Biochemist: The target is Protein S100-A10, with this sequence: MPSQLEHAMETLMFTFHKYAGDKEHLAKEDLRALMDKEFPGFLENQRDPNALDRILRDVEQSRDGRVGFQGFFSLVAGLTIACN

The starting minibinder is: SREELREYYKEKFRKMSKEESRKVKREILRKILEALEKSRNMMSEELYEALKNLLEALIESDSELAREFFIESIADVLAMLEENQ

Modelled complex:
């Protein structure tokens, strides 16, 4: 039986894999879909055509344009801090 | 660079004793949870609940999994915030 922590991670991983698919990472267009669906209006409110590229650079683990699960968590944590 | 800041913060947290690390982890995660509560309307309810549950579980856990996940995640967050100043 998974621990509370393992269960909570699995739940968030389910959201992550909704956009990453069989990949173990989000590519740029996966991140766009995630932001549009889970954070409705956020990218549009930035009024910056480069906003998604800035976000991607903030959370990619390597300079390969890929965002893993841990980076996804860091993204959401950083957004909540920055928007307050 | 972002990568240098990330490694700097990882090393800093890993040098802490387990008890200091646990206290710092709890303090920082509680602040993130507070920020999440203030911004819950910016995201889907399903995502909000998943994040809240994970933050609460990370705060309560003394496991090495919780410690390593926190260190990797907070290093990213701090590097991101510092570079965007």
């Amino acid at each position: 039986m998974p621990s509370q922590l393992e269960h909570a991670m699995e739940t968030l991983m389910f959201t992550f894999h909704k956009y990453a698919g069989d990949k173990e990472h989000l590519a740029k267009e996966d991140l766009r879909a995630l932001m549009d669906k889970e954070f409705p209006g956020f990218l549009e409110n930035q009024r910056d055509p480069n906003a998604l590229d800035r976000i991607l650079r903030d959370v990619e683990q390597s300079r390969d344009g890929r965002v893993g699960f841990q980076g996804f968590f860091s993204l959401v944590a950083g957004l909540t801090i920055a928007c307050n | 660079s972002r990568e240098e800041l990330r490694e700097y913060y990882k090393e800093k947290f890993r040098k802490m004793s387990k008890e200091e690390s646990r206290k710092v982890k709890r303090e920082i995660l509680r602040k993130i949870l507070e920020a999440l509560e203030k911004s819950r309307n910016m995201m889907s309810e399903e995502l909000y609940e998943a994040l809240k549950n994970l933050l609460e579980a990370l705060i309560e856990s003394d496991s090495e999994l919780a410690r390593e996940f926190f260190i990797e995640s907070i290093a990213d967050v701090l590097a991101m915030l510092e570079e965007n100043q």

Structural biologist: All the structures and outcomes we discuss are computed predictions, judged at the binding interface rather than measured.

Biochemist: The first candidate carries p.Leu36Arg, in the binder's second helix. What happens?

Structural biologist: Predicted affinity falls, so the starting design remains the running best. Leu36 only grazes target Thr80, and arginine finds no steady partner. Contacts shift elsewhere: binder Lys31, Ile32 and Ser39 gain some, while Met42 loses target Phe39 and Glu46 loses its salt bridge to target Lys18. A long, charged side chain may fit this spot poorly.

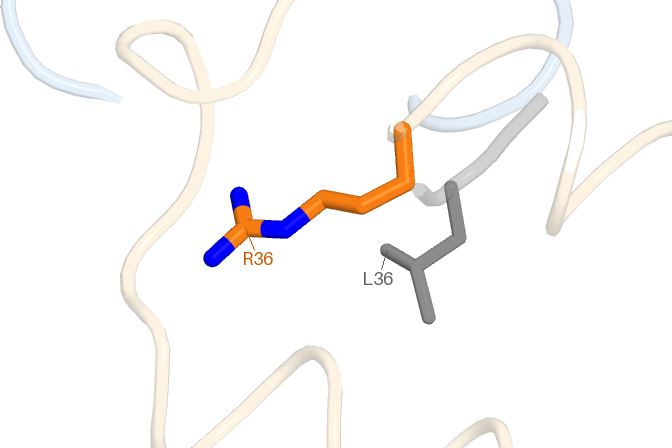
The p.Leu36Arg site, with the old binder laid onto the new pose, shows the old side chain in gray and the new in orange, while target residues, otherwise blue, are too distant to draw. Only one of the repeated predictions is pictured each time, with dashes for its possible hydrogen bonds; only those that persist from model to model count as bonds in the text.

Biochemist: What about p.Ala35Val, next door?

Structural biologist: That candidate ranks lower. Valine lies against target Thr80 and Asn84, as alanine does, but the hydrogen bond from its backbone to that asparagine disappears. Although binder Leu36 gains contact with Thr80, I suspect the branched side chain disturbs a close fit.

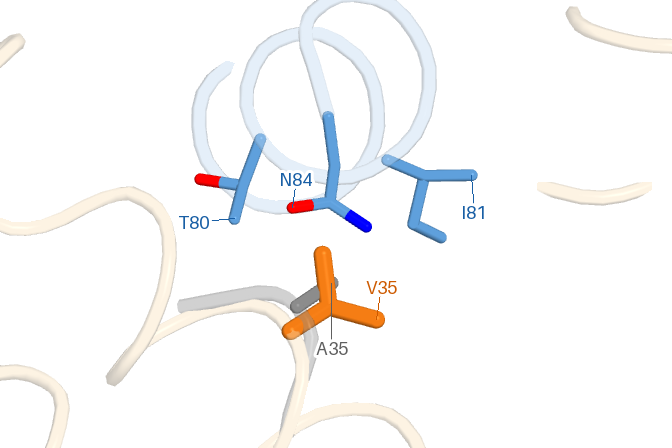
The p.Ala35Val site is shown with target Thr80, Ile81 and Asn84.

Biochemist: How does p.Glu72Tyr do, in the fourth helix?

Structural biologist: It is predicted to be deleterious. Binder Glu72 rests against target Gln70 and hydrogen-bonds to it through the backbone. Tyrosine keeps the contact without the bond. Since tyrosine has the same backbone groups, that loss need not be the cause; a bulky ring may simply suit this polar patch less well.

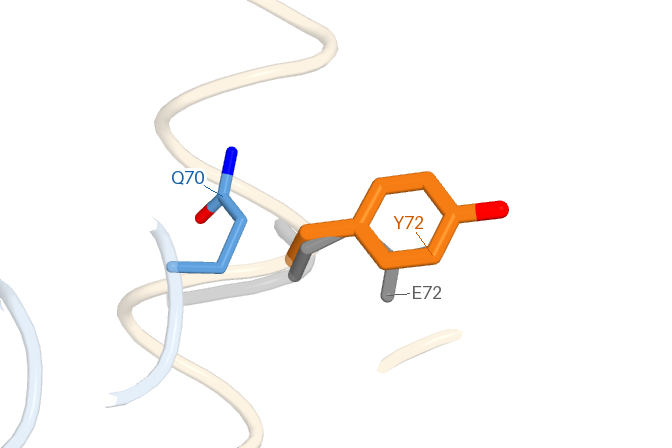
The p.Glu72Tyr mutation appears beside target Gln70.

Biochemist: And p.Ala66Ser, earlier in that helix?

Structural biologist: Predicted affinity is lower. Both side chains only brush target Leu5, but neighboring binder Leu65 loses contact with target Met9. A hydroxyl may be unwelcome beside these hydrophobic residues, though the direct contacts explain little.

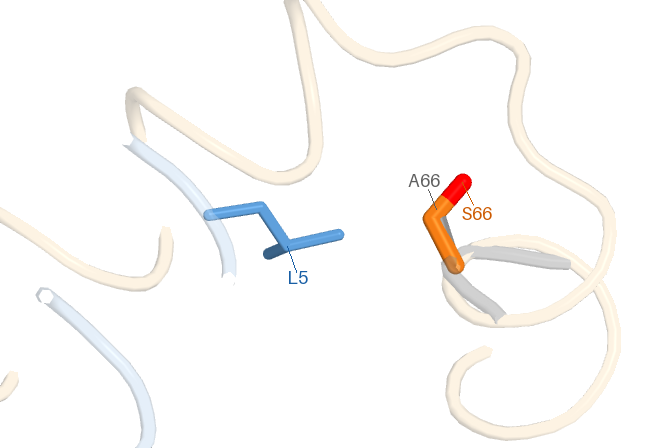
Target Leu5 is drawn next to p.Ala66Ser.

Biochemist: Back in the second helix, what does p.Leu36Ala do?

Structural biologist: Predicted affinity rises, and this candidate becomes the running best. Alanine settles against target Thr80, which leucine only skims. Binder Ile32 also gains target Ala77 and binder Ala50 gains target Thr11, while binder Leu51 loses target Leu12. Taken with the arginine result, this suggests that a small side chain lets the helix seat more snugly.

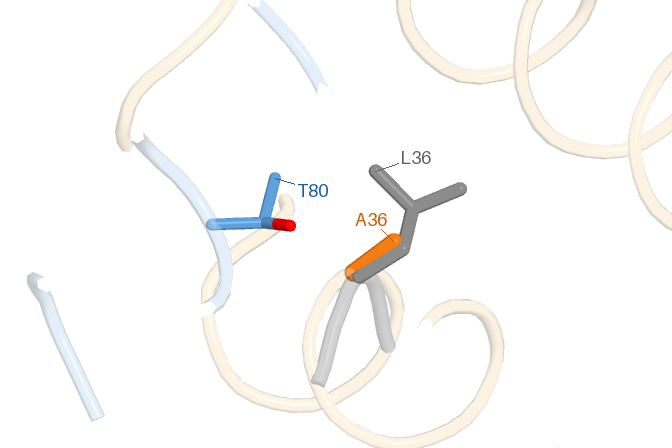
The p.Leu36Ala site is shown with target Thr80.

Biochemist: With Ala36 carried forward, what comes of p.Leu51Phe in the third helix?

Structural biologist: It is predicted to be beneficial, and it joins Ala36 in the running best. Leucine contacts target Phe73 and Val76; phenylalanine keeps those and extends to Ala77. The larger aromatic side chain plausibly covers this hydrophobic surface more fully. Elsewhere, binder Met42 gains target Leu79 and Met43 gains target Val76, while binder Ala35 and Lys38 ease away from target Thr80 and Asn84, respectively.

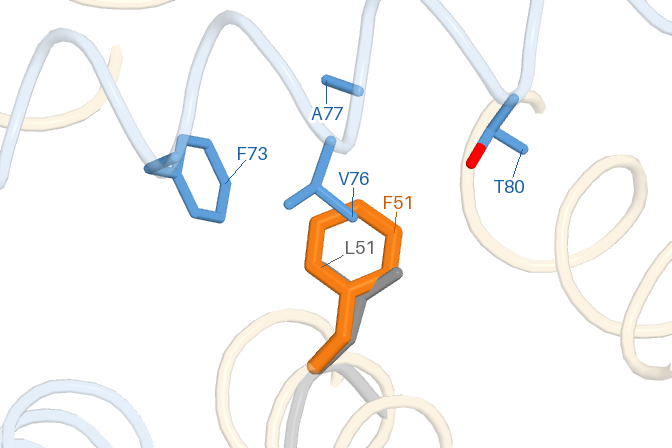
The p.Leu51Phe mutation appears with target Phe73, Val76, Ala77 and Thr80.

Biochemist: What is the effect of p.Ser63Met, in the loop before the fourth helix?

Structural biologist: Predicted affinity falls sharply, and the mutation is dropped. Methionine presses against target Leu5, which serine hardly reaches. But binder Leu65 loses that same leucine, binder Phe69 loses target Met9, and binder Met43 loses target Val76. My inference is that the new side chain competes with existing hydrophobic packing, so its contact costs more than it adds.

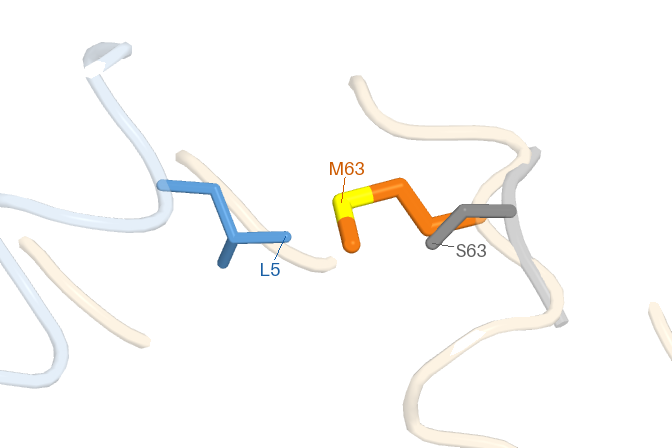
Target Leu5 is drawn beside p.Ser63Met.

Biochemist: How about the charge reversal p.Lys38Glu, in the second helix?

Structural biologist: It is predicted to be neutral, so the running best keeps lysine. Either residue makes only glancing contact with target Asn84, and neither forms a salt bridge to the target. That probably explains why the sign of the charge matters so little.

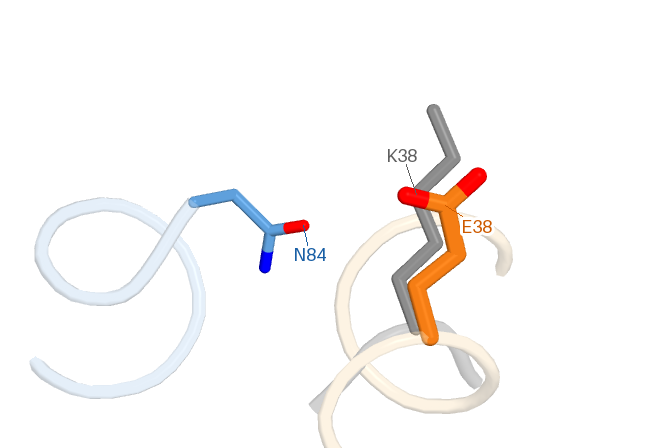
The p.Lys38Glu site is shown with target Asn84.

Biochemist: What happens with p.Phe69Leu, in the binder's fourth helix?

Structural biologist: That candidate is less likely to bind, by the model. The binder's phenylalanine spans target Met9, Phe69, Gln70 and Phe73, whereas leucine reaches only Met9 and Phe69. More distant contacts go too, including a hydrogen bond from binder Arg6 to the backbone of target Glu60. Hydrophobicity alone seems insufficient here without the ring's breadth.

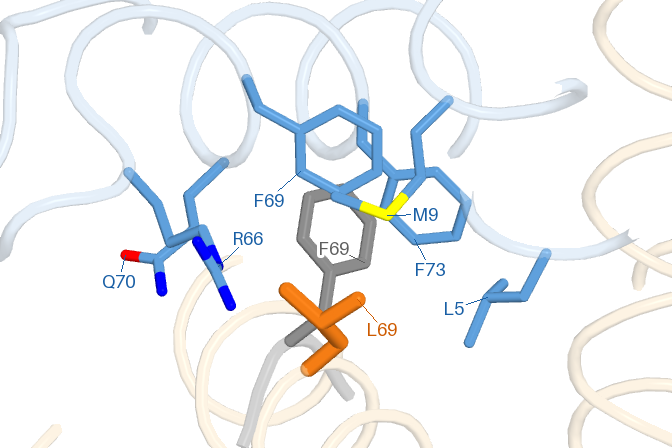
The p.Phe69Leu mutation appears among target Leu5, Met9, Arg66, Phe69, Gln70 and Phe73.

Biochemist: And p.Glu72Tyr, this time alongside Ala36 and Phe51?

Structural biologist: Again, predicted affinity is lower. Here tyrosine retains both the contact and the backbone hydrogen bond with target Gln70, so losing that bond cannot explain both results. Instead, binder Phe69 loses Gln70, and binder Asp76 loses its hydrogen bond and packing with target Ser74. The ring may unsettle this polar neighborhood in either background.

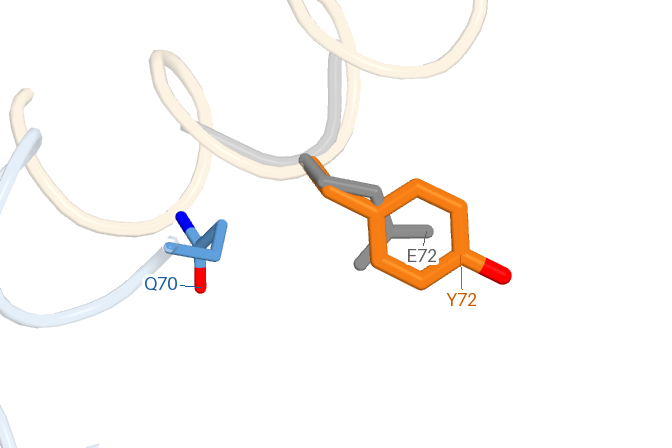
Target Gln70 is drawn with p.Glu72Tyr.

Biochemist: What does p.Ile32Val do in the second helix?

Structural biologist: Predicted affinity is about the same, and isoleucine stays. It nestles against target Ala77 and Ile81, while the shorter valine only skims them and Thr80. The looser packing carries no evident penalty, which the contacts alone don't explain.

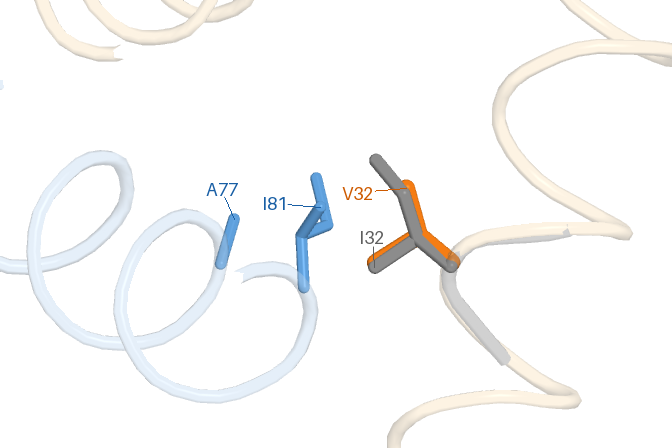
The p.Ile32Val site is shown with target Ala77 and Ile81.

Biochemist: Near the binder's C-terminus, how does p.Asn84His fare?

Structural biologist: It ranks level with the running best and isn't carried forward. The binder's asparagine hydrogen-bonds to target Asp58; histidine does likewise and adds some packing against it. Either polar side chain appears able to do this job.

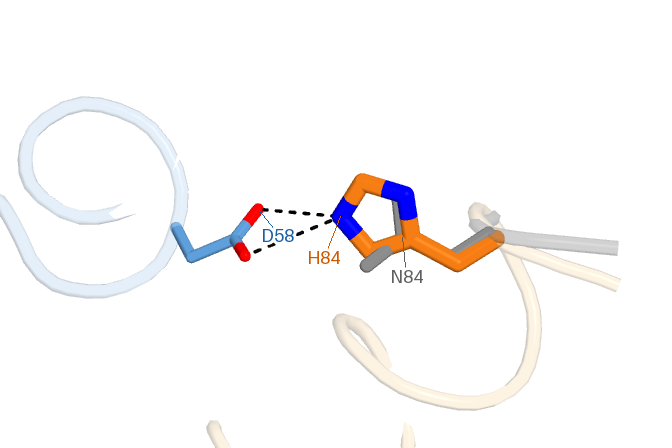
The p.Asn84His mutation appears beside target Asp58.

Biochemist: What about p.Ser44Asp, in the loop between the second and third helices?

Structural biologist: The prediction is neutral, so serine remains. Aspartate gives up serine's side-chain hydrogen bond to target Glu38 and puts a negative charge near that carboxylate, which is usually unfavorable. However, the backbone-to-backbone hydrogen bond and packing with Glu38 persist, and binder Leu47 gains contact with it. Those may be enough to hold the loop.

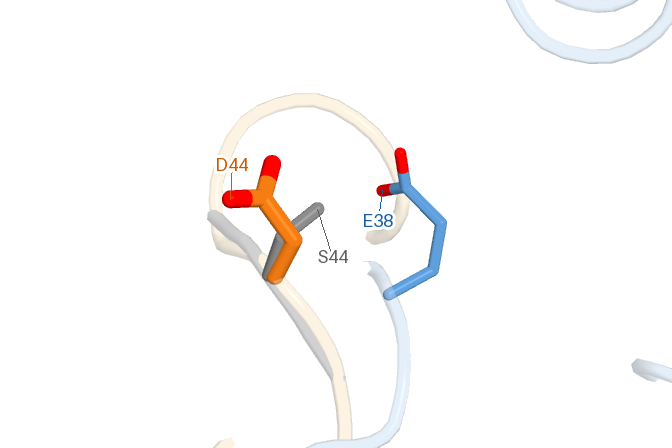
Target Glu38 is drawn next to p.Ser44Asp.

Biochemist: And p.Leu81Phe, late in the fourth helix?

Structural biologist: Predicted affinity hardly moves, and the running best is unchanged. Leucine meets target Ile81, and phenylalanine adds target Gly78 and Ala82. There seems to be room for a ring, but the wider contact brings no clear advantage.

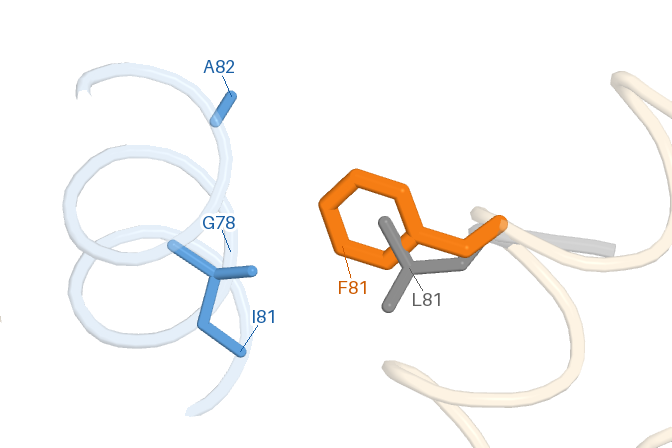
The p.Leu81Phe site is shown with target Gly78, Ile81 and Ala82.

Biochemist: How does p.Leu47Phe compare, in the third helix?

Structural biologist: It is about as likely to bind, by the model, and isn't kept. Leucine leans on target Phe39; the ring also reaches target Leu12, Thr15, Glu38, Phe72 and Val76. Meanwhile, among other shifts, binder Met42 loses target Leu79 and Met43 loses Val76. The gains may be offset by what these neighbors give up.

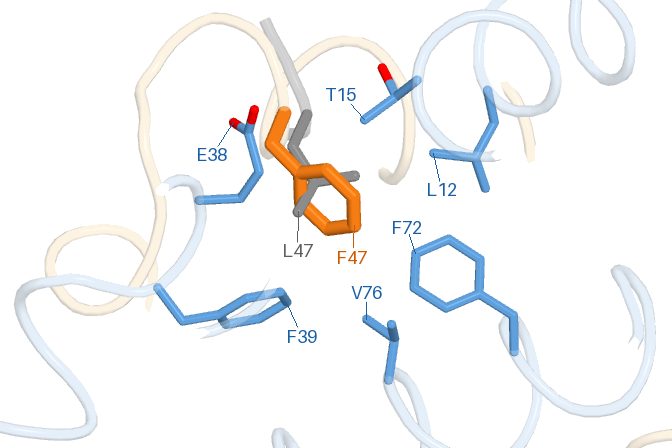
The p.Leu47Phe mutation appears among target Leu12, Thr15, Glu38, Phe39, Phe72 and Val76.

Biochemist: What follows from p.Ser39His, in the second helix?

Structural biologist: Predicted affinity is essentially unchanged, so serine is retained. It lies just within reach of target Thr80 and Asn84. Histidine fits against target Cys83 and Asn84, hydrogen-bonding to the cysteine's backbone and to the asparagine. But binder Ala35 loses its backbone bond to that asparagine, so this looks like an exchange of interactions.

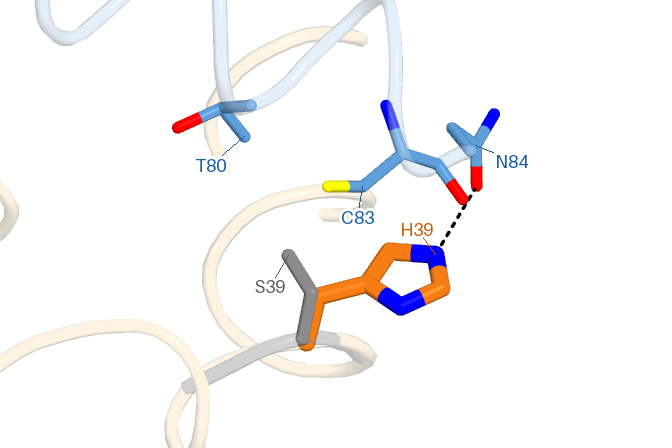
Target Thr80, Cys83 and Asn84 are drawn around p.Ser39His.

Biochemist: And p.Phe51Ile, in the third helix?

Structural biologist: This candidate ranks lower, and phenylalanine stays. Isoleucine keeps target Phe73 and Val76 and picks up Leu12, but loses Ala77. Binder Met43 also loses Val76, and binder Arg6 its bond to target Glu60. Isoleucine's contacts resemble those of the original leucine, supporting the idea that an aromatic ring fills this site better than either aliphatic side chain.

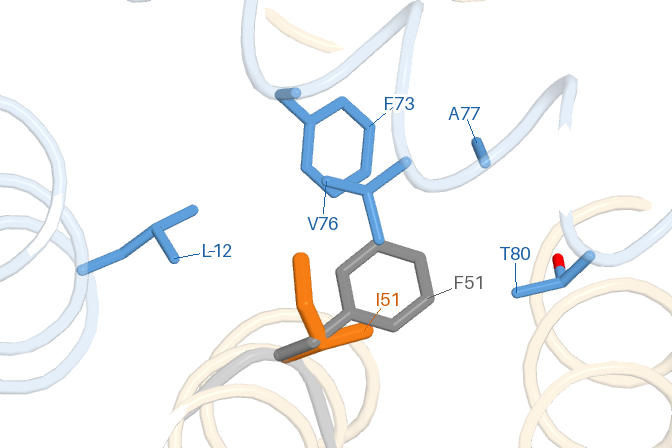
The p.Phe51Ile site is shown with target Leu12, Phe73, Val76, Ala77 and Thr80.

Biochemist: Which design is best overall?

Structural biologist: The one carrying p.Leu36Ala/p.Leu51Phe. It ranks far higher than the starting design, and its interface is predicted with confidence. Its sequence is: SREELREYYKEKFRKMSKEESRKVKREILRKILEAAEKSRNMMSEELYEAFKNLLEALIESDSELAREFFIESIADVLAMLEENQ

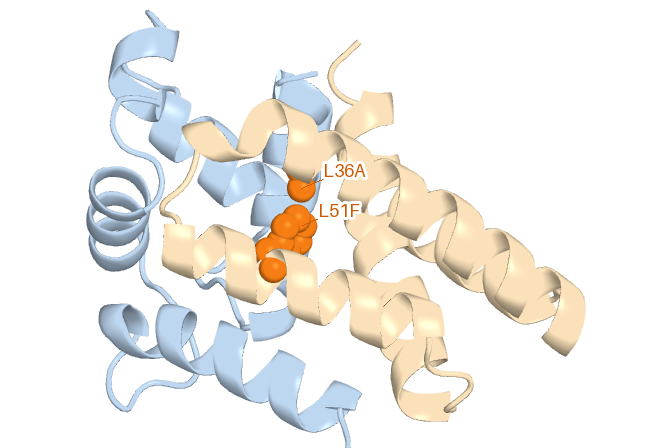
The whole final complex shows the target in pale blue and the binder in pale orange, with the p.Leu36Ala/p.Leu51Phe side chains as orange spheres.

Biochemist: So what does this target want from a binder?

Structural biologist: The predictions favor a broad hydrophobic face. Binder Phe51, Leu54, Leu55, Leu58, Leu65 and Phe69 together cover target Leu5, Met9, Phe73, Val76 and Ala77, with aromatic rings preferred at binder positions 51 and 69. Binder Met42, Met43 and Leu47 extend that face around target Phe39, while Ile32 and Leu81 meet target Ile81. At binder positions 35 and 36, near target Thr80, alanine is favored over the larger residues tried.

Polar contacts border this core. Binder Glu72, Ser73 and Asp76 engage the patch formed by target Gln70 and Ser74, binder Ser44 bonds with target Glu38, and binder Arg2 and Asn84 pair with target Asp58.

Binder positions 32, 38, 39, 44, 47, 81 and 84 tolerate the mutations tried, without clear gain. The predictions argue against arginine at 36, valine at 35, methionine at 63, serine at 66, tyrosine at 72, and trading the rings at 51 or 69 for smaller aliphatic side chains. They favor filling the central hydrophobic surface while preserving the packing around it.